# Shaping an antibody interface against a Pseudomonas DUF2513 protein

The target was a DUF2513 domain-containing protein from Pseudomonas, possibly one domain of a longer chain. Its site comprised the positively charged N-terminus and a largely helical surface bearing leucines and tyrosines.

Target sequence: MKRNMELIRALLTTVEALPDLDATLRPDQLEGYAPEAVTYHMLLLQQAGYLEVTVTEYVGEGLDCIARRLTWDGQAYLATLREPDEQA

Starting antibody Fv: VH: EVQLVESGAEVKKPGSSVKVSCMASGGSSRHLAYSWVRQAPGQGLEWMGGIRTISGTTNYAQKFQGRVTITADASTSTVYMELSSLRSEDTAVYYCARDDGDLEIIPNLDRLAVWGQGTTVTVSS VL: QSALTQPASLSGSPGQSITISCSGSSSDLSYIFPISWYQQHPGKAPKLIIYDDDERPSGVSDRLSGSKSGTTASLTISGLQAEDEADYYCSSLTFSGTLVFGGGTKLTVL

Predicted starting complex, target first:
Amino acid sequence: MKRNMELIRALLTTVEALPDLDATLRPDQLEGYAPEAVTYHMLLLQQAGYLEVTVTEYVGEGLDCIARRLTWDGQAYLATLREPDEQA
Amino acid sequence: EVQLVESGAEVKKPGSSVKVSCMASGGSSRHLAYSWVRQAPGQGLEWMGGIRTISGTTNYAQKFQGRVTITADASTSTVYMELSSLRSEDTAVYYCARDDGDLEIIPNLDRLAVWGQGTTVTVSS
Amino acid sequence: QSALTQPASLSGSPGQSITISCSGSSSDLSYIFPISWYQQHPGKAPKLIIYDDDERPSGVSDRLSGSKSGTTASLTISGLQAEDEADYYCSSLTFSGTLVFGGGTKLTVL
């Protein structure tokens, strides 16, 4: 799978907008993107330190990824994606 | 163009430690991920560990866990790798590497676009 | 952690196409994470030639192409030239946030 910046913006924006501490986002809940692509991006963002993700490995096969919240670094990263015109 | 310049060659005795520096010159980026990769004579590339400079988060290959420490100094744009309890099999060229700092790509360890020249570390009695 | 398996050596004649394989020991690693490829000439640092399975950095010849199908990635070099004689390494992220390299392939141009 390849990195998709539109997916990244949508994923981070959606997690930022979650209504409370118990709310989560599953890969199938990000409309417009295949759940496998969303899972890949959740893992990349977690490894980069931008997103808190609960990863559950099933015995024998499969992963379950649930996005919980942005980290401080993730909020800062999302802000950089929203400010493309700091230059004239 | 971004360049990574590593410290000079080292000759060490078994049981000692070595600290290699890697200084970035040119370019600017807020979201960088550096890796340390070594290569013993006639052998392949071996990833040792990495650091994300914004968060300070480190990851180490299991083989080196407990012996390697990677740190960064943002004020000097320098990353360090220290390997302790040296053995003869630690004789290798040690490279630092990172992505090129493209903000459109998540800075992670998997795109090592810029490499240092390598630091030869020789461990012998 | 899973290993990436490459052939130890390959050879080809000038003008031919050759393909270097890179297979993961775990289908989850090869299925999800993209593969990068590095070229290393003797005595020099590695150079990134392919990232995200099939993307070329600026300045890398279009004779080099990458692909991935299932759990196997491939680097293809068309129009083989003497300068392509080098060691080639694939790499991938792991689920634990570490990086692994394949064992490397020595390419000889005869």
């Amino acid at each position: 799978m390849k990195r998709n910046m539109e997916l990244i913006r949508a994923l981070l924006t959606t997690v930022e907008a979650l209504p409370d501490l118990d709310a989560t986002l599953r890969p199938d809940q990000l409309e417009g993107y295949a759940p496998e692509a969303v899972t890949y991006h959740m893992l990349l963002l977690q490894q980069a330190g931008y997103l808190e993700v609960t990863v559950t490995e099933y015995v024998g096969e499969g992963l379950d990824c649930i996005a919980r919240r942005l980290t401080w670094d993730g909020q800062a990263y999302l802000a950089t994606l929203r400010e493309p015109d700091e230059q004239a | 163009e971004v360049q990574l310049v590593e410290s000079g060659a080292e000759v060490k005795k078994p049981g000692s430690s070595v600290k290699v520096s890697c200084m970035a010159s040119g370019g600017s980026s807020r979201h960088l991920a550096y890796s340390w990769v070594r290569q013993a004579p006639g052998q392949g590339l071996e990833w040792m560990g990495g650091i994300r400079t914004i968060s300070g988060t480190t990851n180490y290959a299991q083989k080196f866990q407990g012996r390697v420490t990677i740190t960064a100094d943002a004020s000097t744009s320098t990353v360090y790798m220290e390997l302790s309890s040296l053995r003869s099999e630690d004789t290798a060229v040690y490279y630092c590497a990172r992505d090129d700092g493209d903000l459109e790509i998540i800075p992670n360890l998997d795109r090592l676009a810029v490499w240092g020249q390598g630091t030869t570390v020789t461990v012998s009695s | 952690q899973s290993a990436l398996t490459q052939p130890a050596s390959l050879s080809g004649s000038p003008g031919q196409s050759i393909t270097i394989s890179c297979s993961g020991s775990s289908s989850d690693l090869s299925y999800i994470f993209p593969i990068s490829w590095y070229q290393q000439h003797p005595g020099k640092a590695p150079k990134l030639i392919i990232y995200d399975d099939d993307e070329r950095p600026s300045g890398v010849s279009d004779r080099l192409s990458g692909s991935k199908s299932g759990t196997t990635a491939s680097l293809t070099i068309s129009g083989l030239q003497a300068e392509d004689e080098a060691d080639y390494y694939c790499s991938s992220l792991t689920f634990s946030g570490t990086l692994v390299f394949g064992g490397g392939t020595k390419l000889t141009v005869l």

All structures and binding outcomes here came from computation, and none was measured. Numbering runs sequentially along each chain. Antibody residues are marked heavy or light, and each design was compared with the working design, the best one so far.

## The hydrophobic patch and the Q47–A48 surface

The first mutation, I to V at heavy position 106 in CDR-H3, was expected to leave affinity about the same. Isoleucine had packed against target I8, L44 and L45. The smaller valine lost I8 but met Y50 and Y77, apparently an even trade, and the starting design stayed.

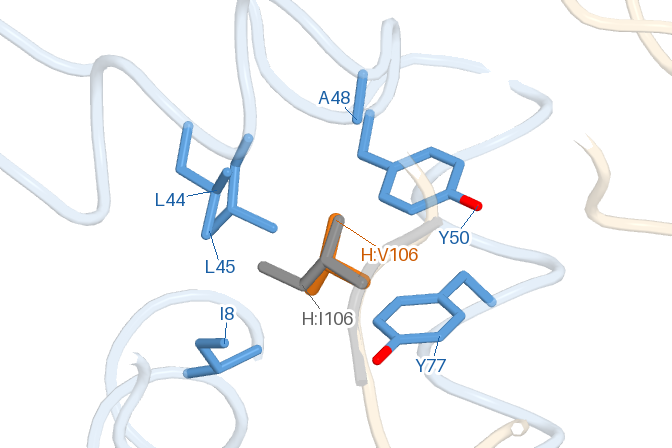
Heavy I to V at position 106 beside target I8, L44, L45, Y50 and Y77, with the old side chain gray, the new one orange and target residues blue. These views use one predicted model apiece and draw its polar contacts as dashes; some don't hold up in repeat predictions, and the text doesn't count them.

Changing R to F at heavy position 52, in CDR-H2, was expected to enhance affinity. Phenylalanine gave up arginine's hydrogen bond to the target Q47 backbone but still packed on Q47 and A48, an uncharged surface that may suit a nonpolar ring. Heavy S55 gained a hydrogen bond to the A48 backbone and contact with target D73, while heavy D99 replaced heavy D110 and light D52 as the salt-bridge partner of target R3. This became the working design.

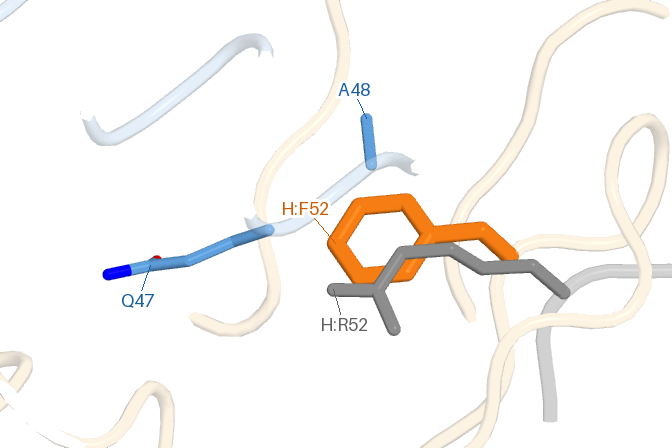
Heavy R to F at position 52, with target Q47 and A48.

Predicted affinity hardly moved with I to L at light position 32, in CDR-L1. Both isomers rested on target Y40, and isoleucine was retained.

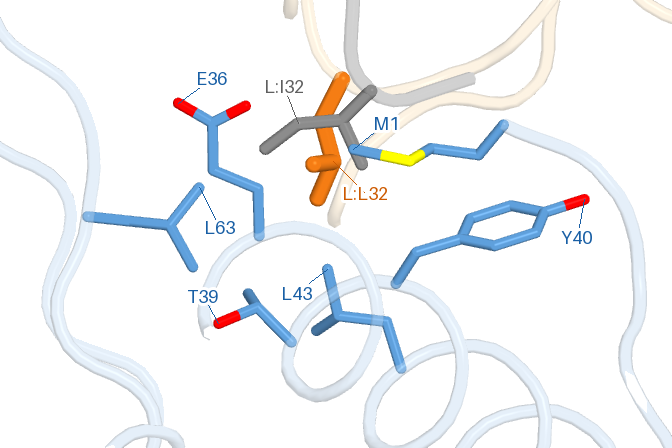
Light I to L at position 32, with target T39, Y40 and L43.

## Contacts spanning the helices and N-terminus

The next design paired H to Y at heavy position 31 with D to L at light position 52, and was expected to reduce affinity. In CDR-H1, tyrosine packed on target Y77 and T80, which histidine had only grazed. In CDR-L2, leucine kept the contact with target K2 but removed a negative charge beside it. That loss may have outweighed the packing, although the two effects were not separated.

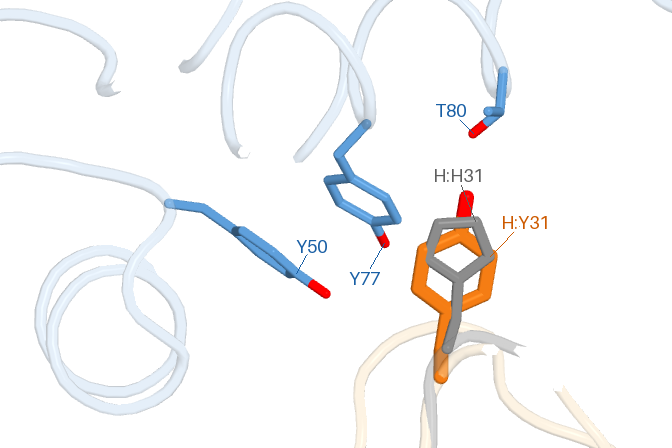
Heavy H to Y at position 31, with target Y50, Y77 and T80.

A reduction in affinity was also expected from F to R at heavy position 52 together with L to W at heavy position 109. Arginine regained its bond to the target Q47 backbone, but heavy S55 lost its contacts with A48 and D73. Neither residue at 109 touched the target steadily, so undoing the earlier gain seemed the likelier cause.

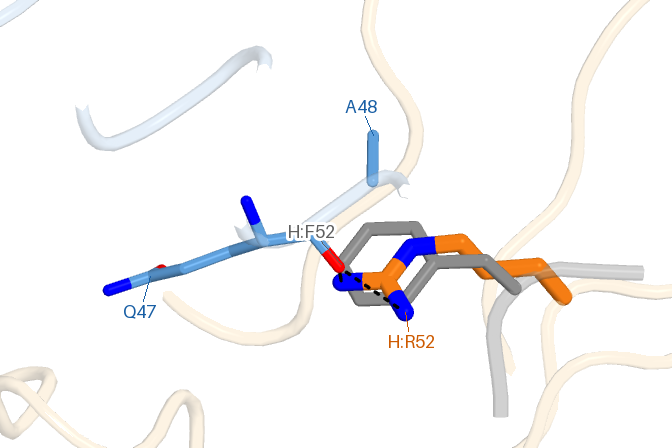
Heavy F to R at position 52, with target Q47 and A48.

Combining I to Y at heavy position 106 with Y to R at light position 31 left expected affinity essentially unchanged. The new tyrosine hydrogen-bonded to target H41 and reached M5, but lost L45, Y50, Y77 and a backbone hydrogen bond to R3. The arginine abandoned light Y31's hydrogen bond and packing with target E36, forming no salt bridge in return. Neither mutation was kept.

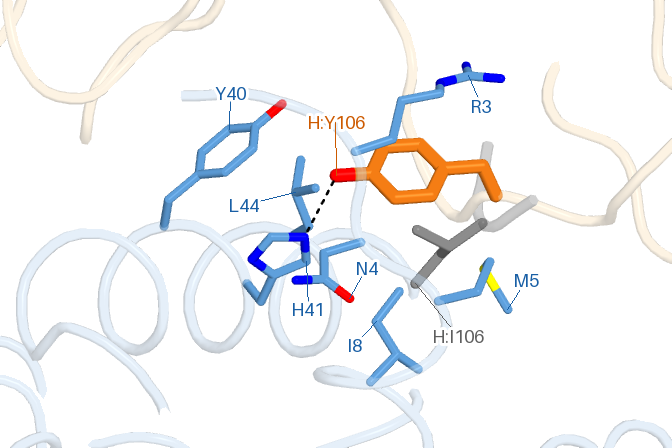
Heavy I to Y at position 106, with target R3, M5, I8, H41 and L44.

## The basic N-terminus

On its own, D to Q at light position 52 was expected to reduce affinity. Aspartate had packed against target K2, whereas neutral glutamine merely brushed M1, K2 and Y40. Negative charge probably mattered here even without a direct salt bridge.

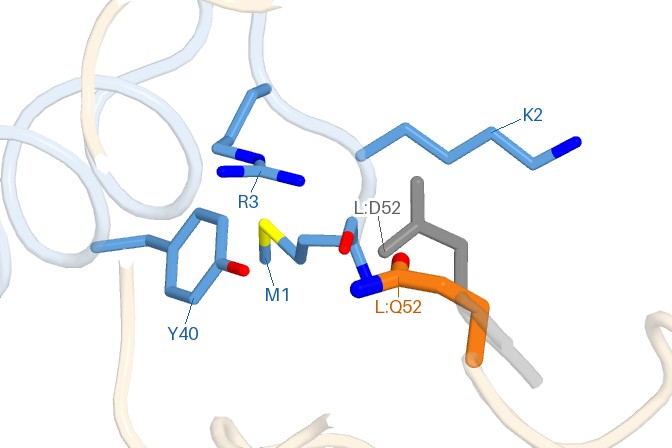
Light D to Q at position 52, with target M1, K2, R3 and Y40.

Expected affinity fell sharply with D to K at light position 52 plus D to T at light position 54. Both positions lost touch with target K2, and the salt bridge from heavy D99 to target R3 disappeared. Removing two acids and adding a base plausibly made this loop repel the N-terminus. The working design kept both aspartates.

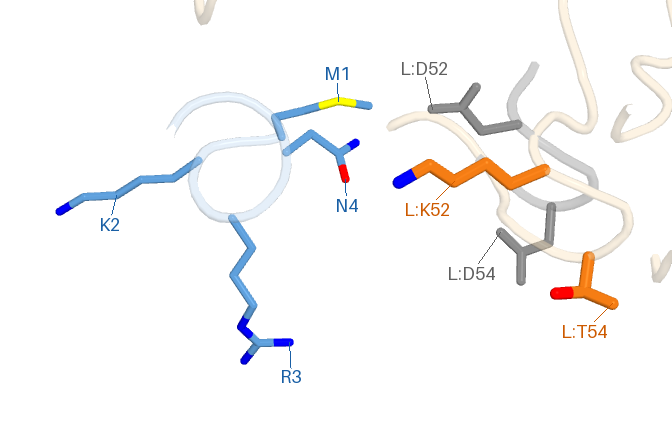
Light D to K at position 52 and D to T at position 54, with target M1, K2, R3 and N4.

## CDR-H3 and the neighboring loops

I to L at heavy position 106, made with N to I at heavy position 108, was expected to enhance affinity. Leucine preserved the backbone hydrogen bond to target R3 and the packing on I8, L44, L45, Y50 and Y77. At 108, isoleucine packed on R3 and L44, where asparagine had made only glancing contact. Fuller nonpolar coverage may have helped, though neither mutation was tested alone. Both entered the working design.

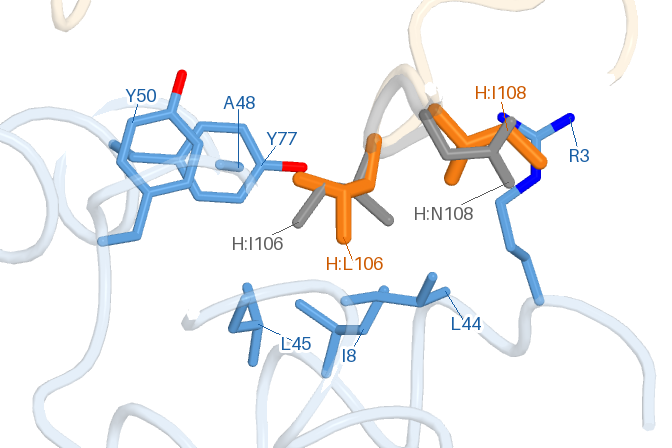
Heavy I to L at position 106 and N to I at position 108, with target R3, I8, L44, L45, Y50 and Y77.

A design with F to Y at heavy position 52 and G to L at light position 97 was expected to reduce affinity. Both new residues hydrogen-bonded to target Q47, the leucine through its backbone. Leucine also packed on target L43, which its CDR-L3 neighbor, light F95, no longer did. Crowding was possible, but the added contacts did not clearly explain the decline.

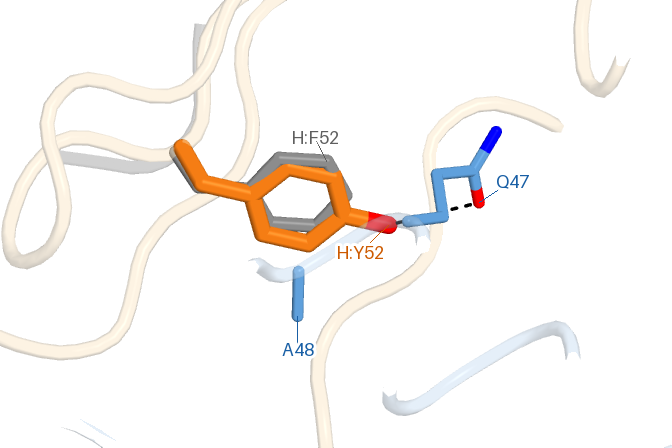
Heavy F to Y at position 52, with target Q47 and A48.

Little change in affinity was expected from H to L at heavy position 31 with I to T at heavy position 108. Leucine lay against target Y77 as histidine had, and threonine, branched like isoleucine, still packed on R3 and L44. Position 108 therefore seemed to tolerate some polarity. The working design stood.

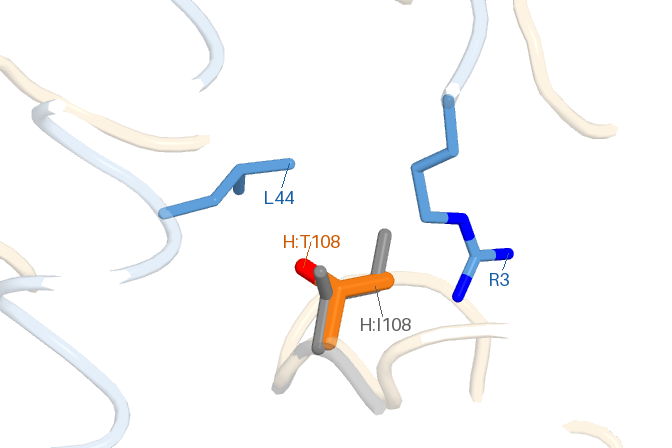
Heavy I to T at position 108, with target R3 and L44.

The single mutation F to L at heavy position 52 was expected to reduce affinity greatly. Leucine reached target A48 but not Q47, and heavy S55 again lost its hydrogen bond. Hydrophobicity alone was evidently insufficient, and phenylalanine's particular shape may have seated the loop.

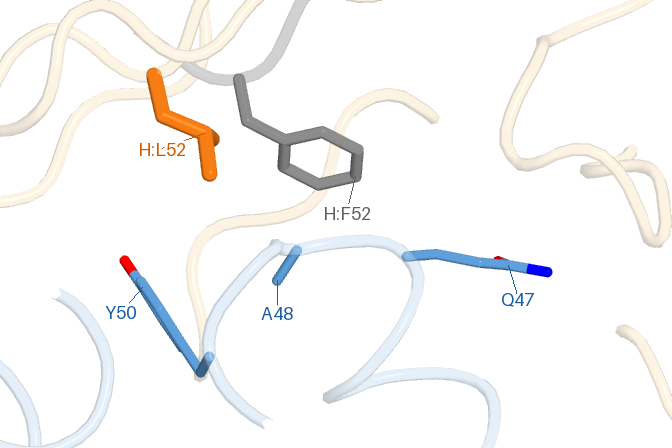
Heavy F to L at position 52, with target Q47, A48 and Y50.

With L to F at heavy position 106, expected affinity held steady. The ring kept all of leucine's contacts and added target A48. The patch seemed to accept extra bulk without rewarding it, so leucine remained.

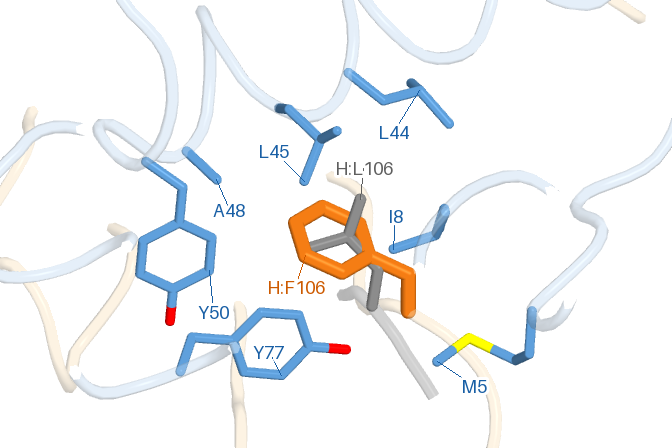
Heavy L to F at position 106, with target I8, L44, L45, A48, Y50 and Y77.

## Across the heavy and light footprints

S to T at heavy position 55, alongside E to R at light position 55, was expected to have little effect on affinity. Threonine kept the bond to the target A48 backbone and added packing on G49 and Y50. Arginine replaced a salt bridge to target K2 with contact between like charges. A gain may have offset a loss, or both may have been minor, and neither was carried forward.

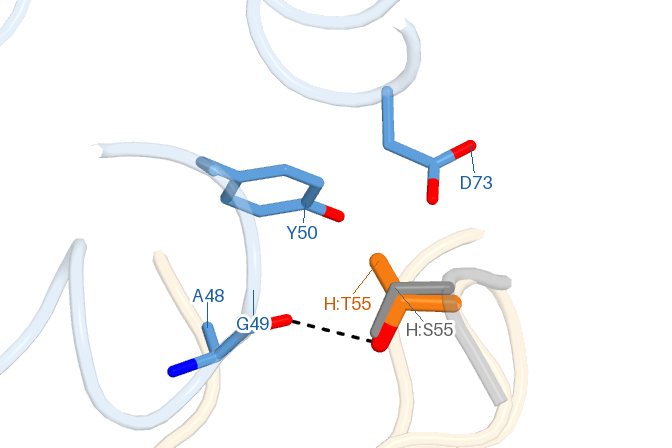
Heavy S to T at position 55, with target A48, G49, Y50 and D73.

A large drop in affinity was expected for L to N at heavy position 106 with P to F at light position 34. Polar asparagine withdrew from the hydrophobic patch and only skimmed target R3. Phenylalanine extended proline's contact with target Y40 to K2, R3 and L44, and the antibody shifted position. Either the vacated patch or the added bulk could have been responsible, and the design was set aside.

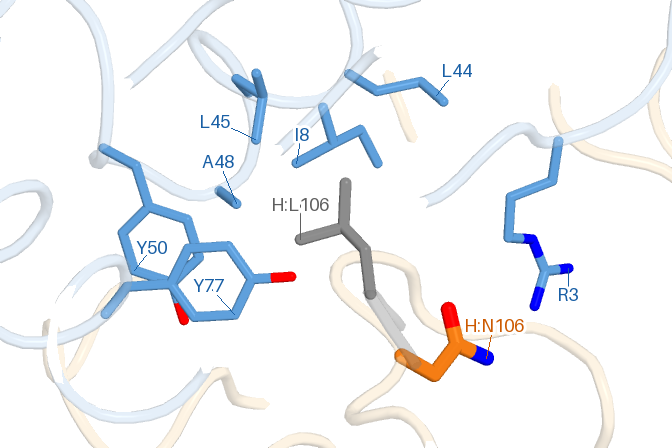
Heavy L to N at position 106, with target R3, I8, L44, L45, Y50 and Y77.

Mutating H to F at heavy position 31 and I to F at heavy position 54 was expected to enhance affinity. Heavy F31 added target T80 to the existing Y77 contact. Heavy F54 packed on target Y50 and A76, where isoleucine had only lightly touched Y50 and D73. The rings probably covered this tyrosine-rich surface more fully, though their separate contributions were unknown. Both were kept.

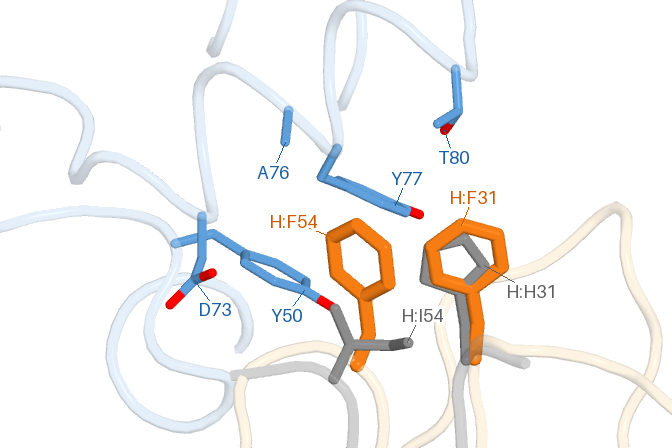
Heavy H to F at position 31 and I to F at position 54, with target Y50, D73, A76, Y77 and T80.

## What the target favored

That design was the best overall, with a confidently modelled interface and predicted binding far better than at the start. It carried heavy F31, F52, F54, L106 and I108, with the light chain unchanged.

Final sequence: VH: EVQLVESGAEVKKPGSSVKVSCMASGGSSRFLAYSWVRQAPGQGLEWMGGIFTFSGTTNYAQKFQGRVTITADASTSTVYMELSSLRSEDTAVYYCARDDGDLEILPILDRLAVWGQGTTVTVSS VL: QSALTQPASLSGSPGQSITISCSGSSSDLSYIFPISWYQQHPGKAPKLIIYDDDERPSGVSDRLSGSKSGTTASLTISGLQAEDEADYYCSSLTFSGTLVFGGGTKLTVL

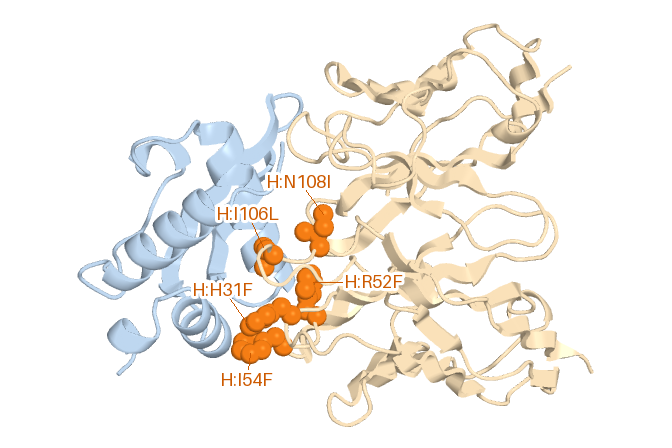
The final complex, with the target pale blue, the antibody pale orange and side chains that differ from the start shown as orange spheres.

The predictions favored phenylalanine at heavy 52 over target Q47 and A48, with serine or threonine at heavy 55 bonding to the A48 backbone. Heavy 106 suited a hydrophobic side chain, with latitude in size, against target I8, L44 and L45, supported by a branched residue at heavy 108. Phenylalanines at heavy 31 and 54 were favored as a pair around target Y50 and Y77.

Acidic residues suited the N-terminus, with light D52, D54 and E55 facing target K2 and heavy D99 pairing with R3. Light I32, F33, P34 and F95 covered target Y40 and L43. The predictions argued against removing the charge at light 52, placing leucine or arginine at heavy 52, or combining a small polar residue at heavy 106 with bulk at light 34.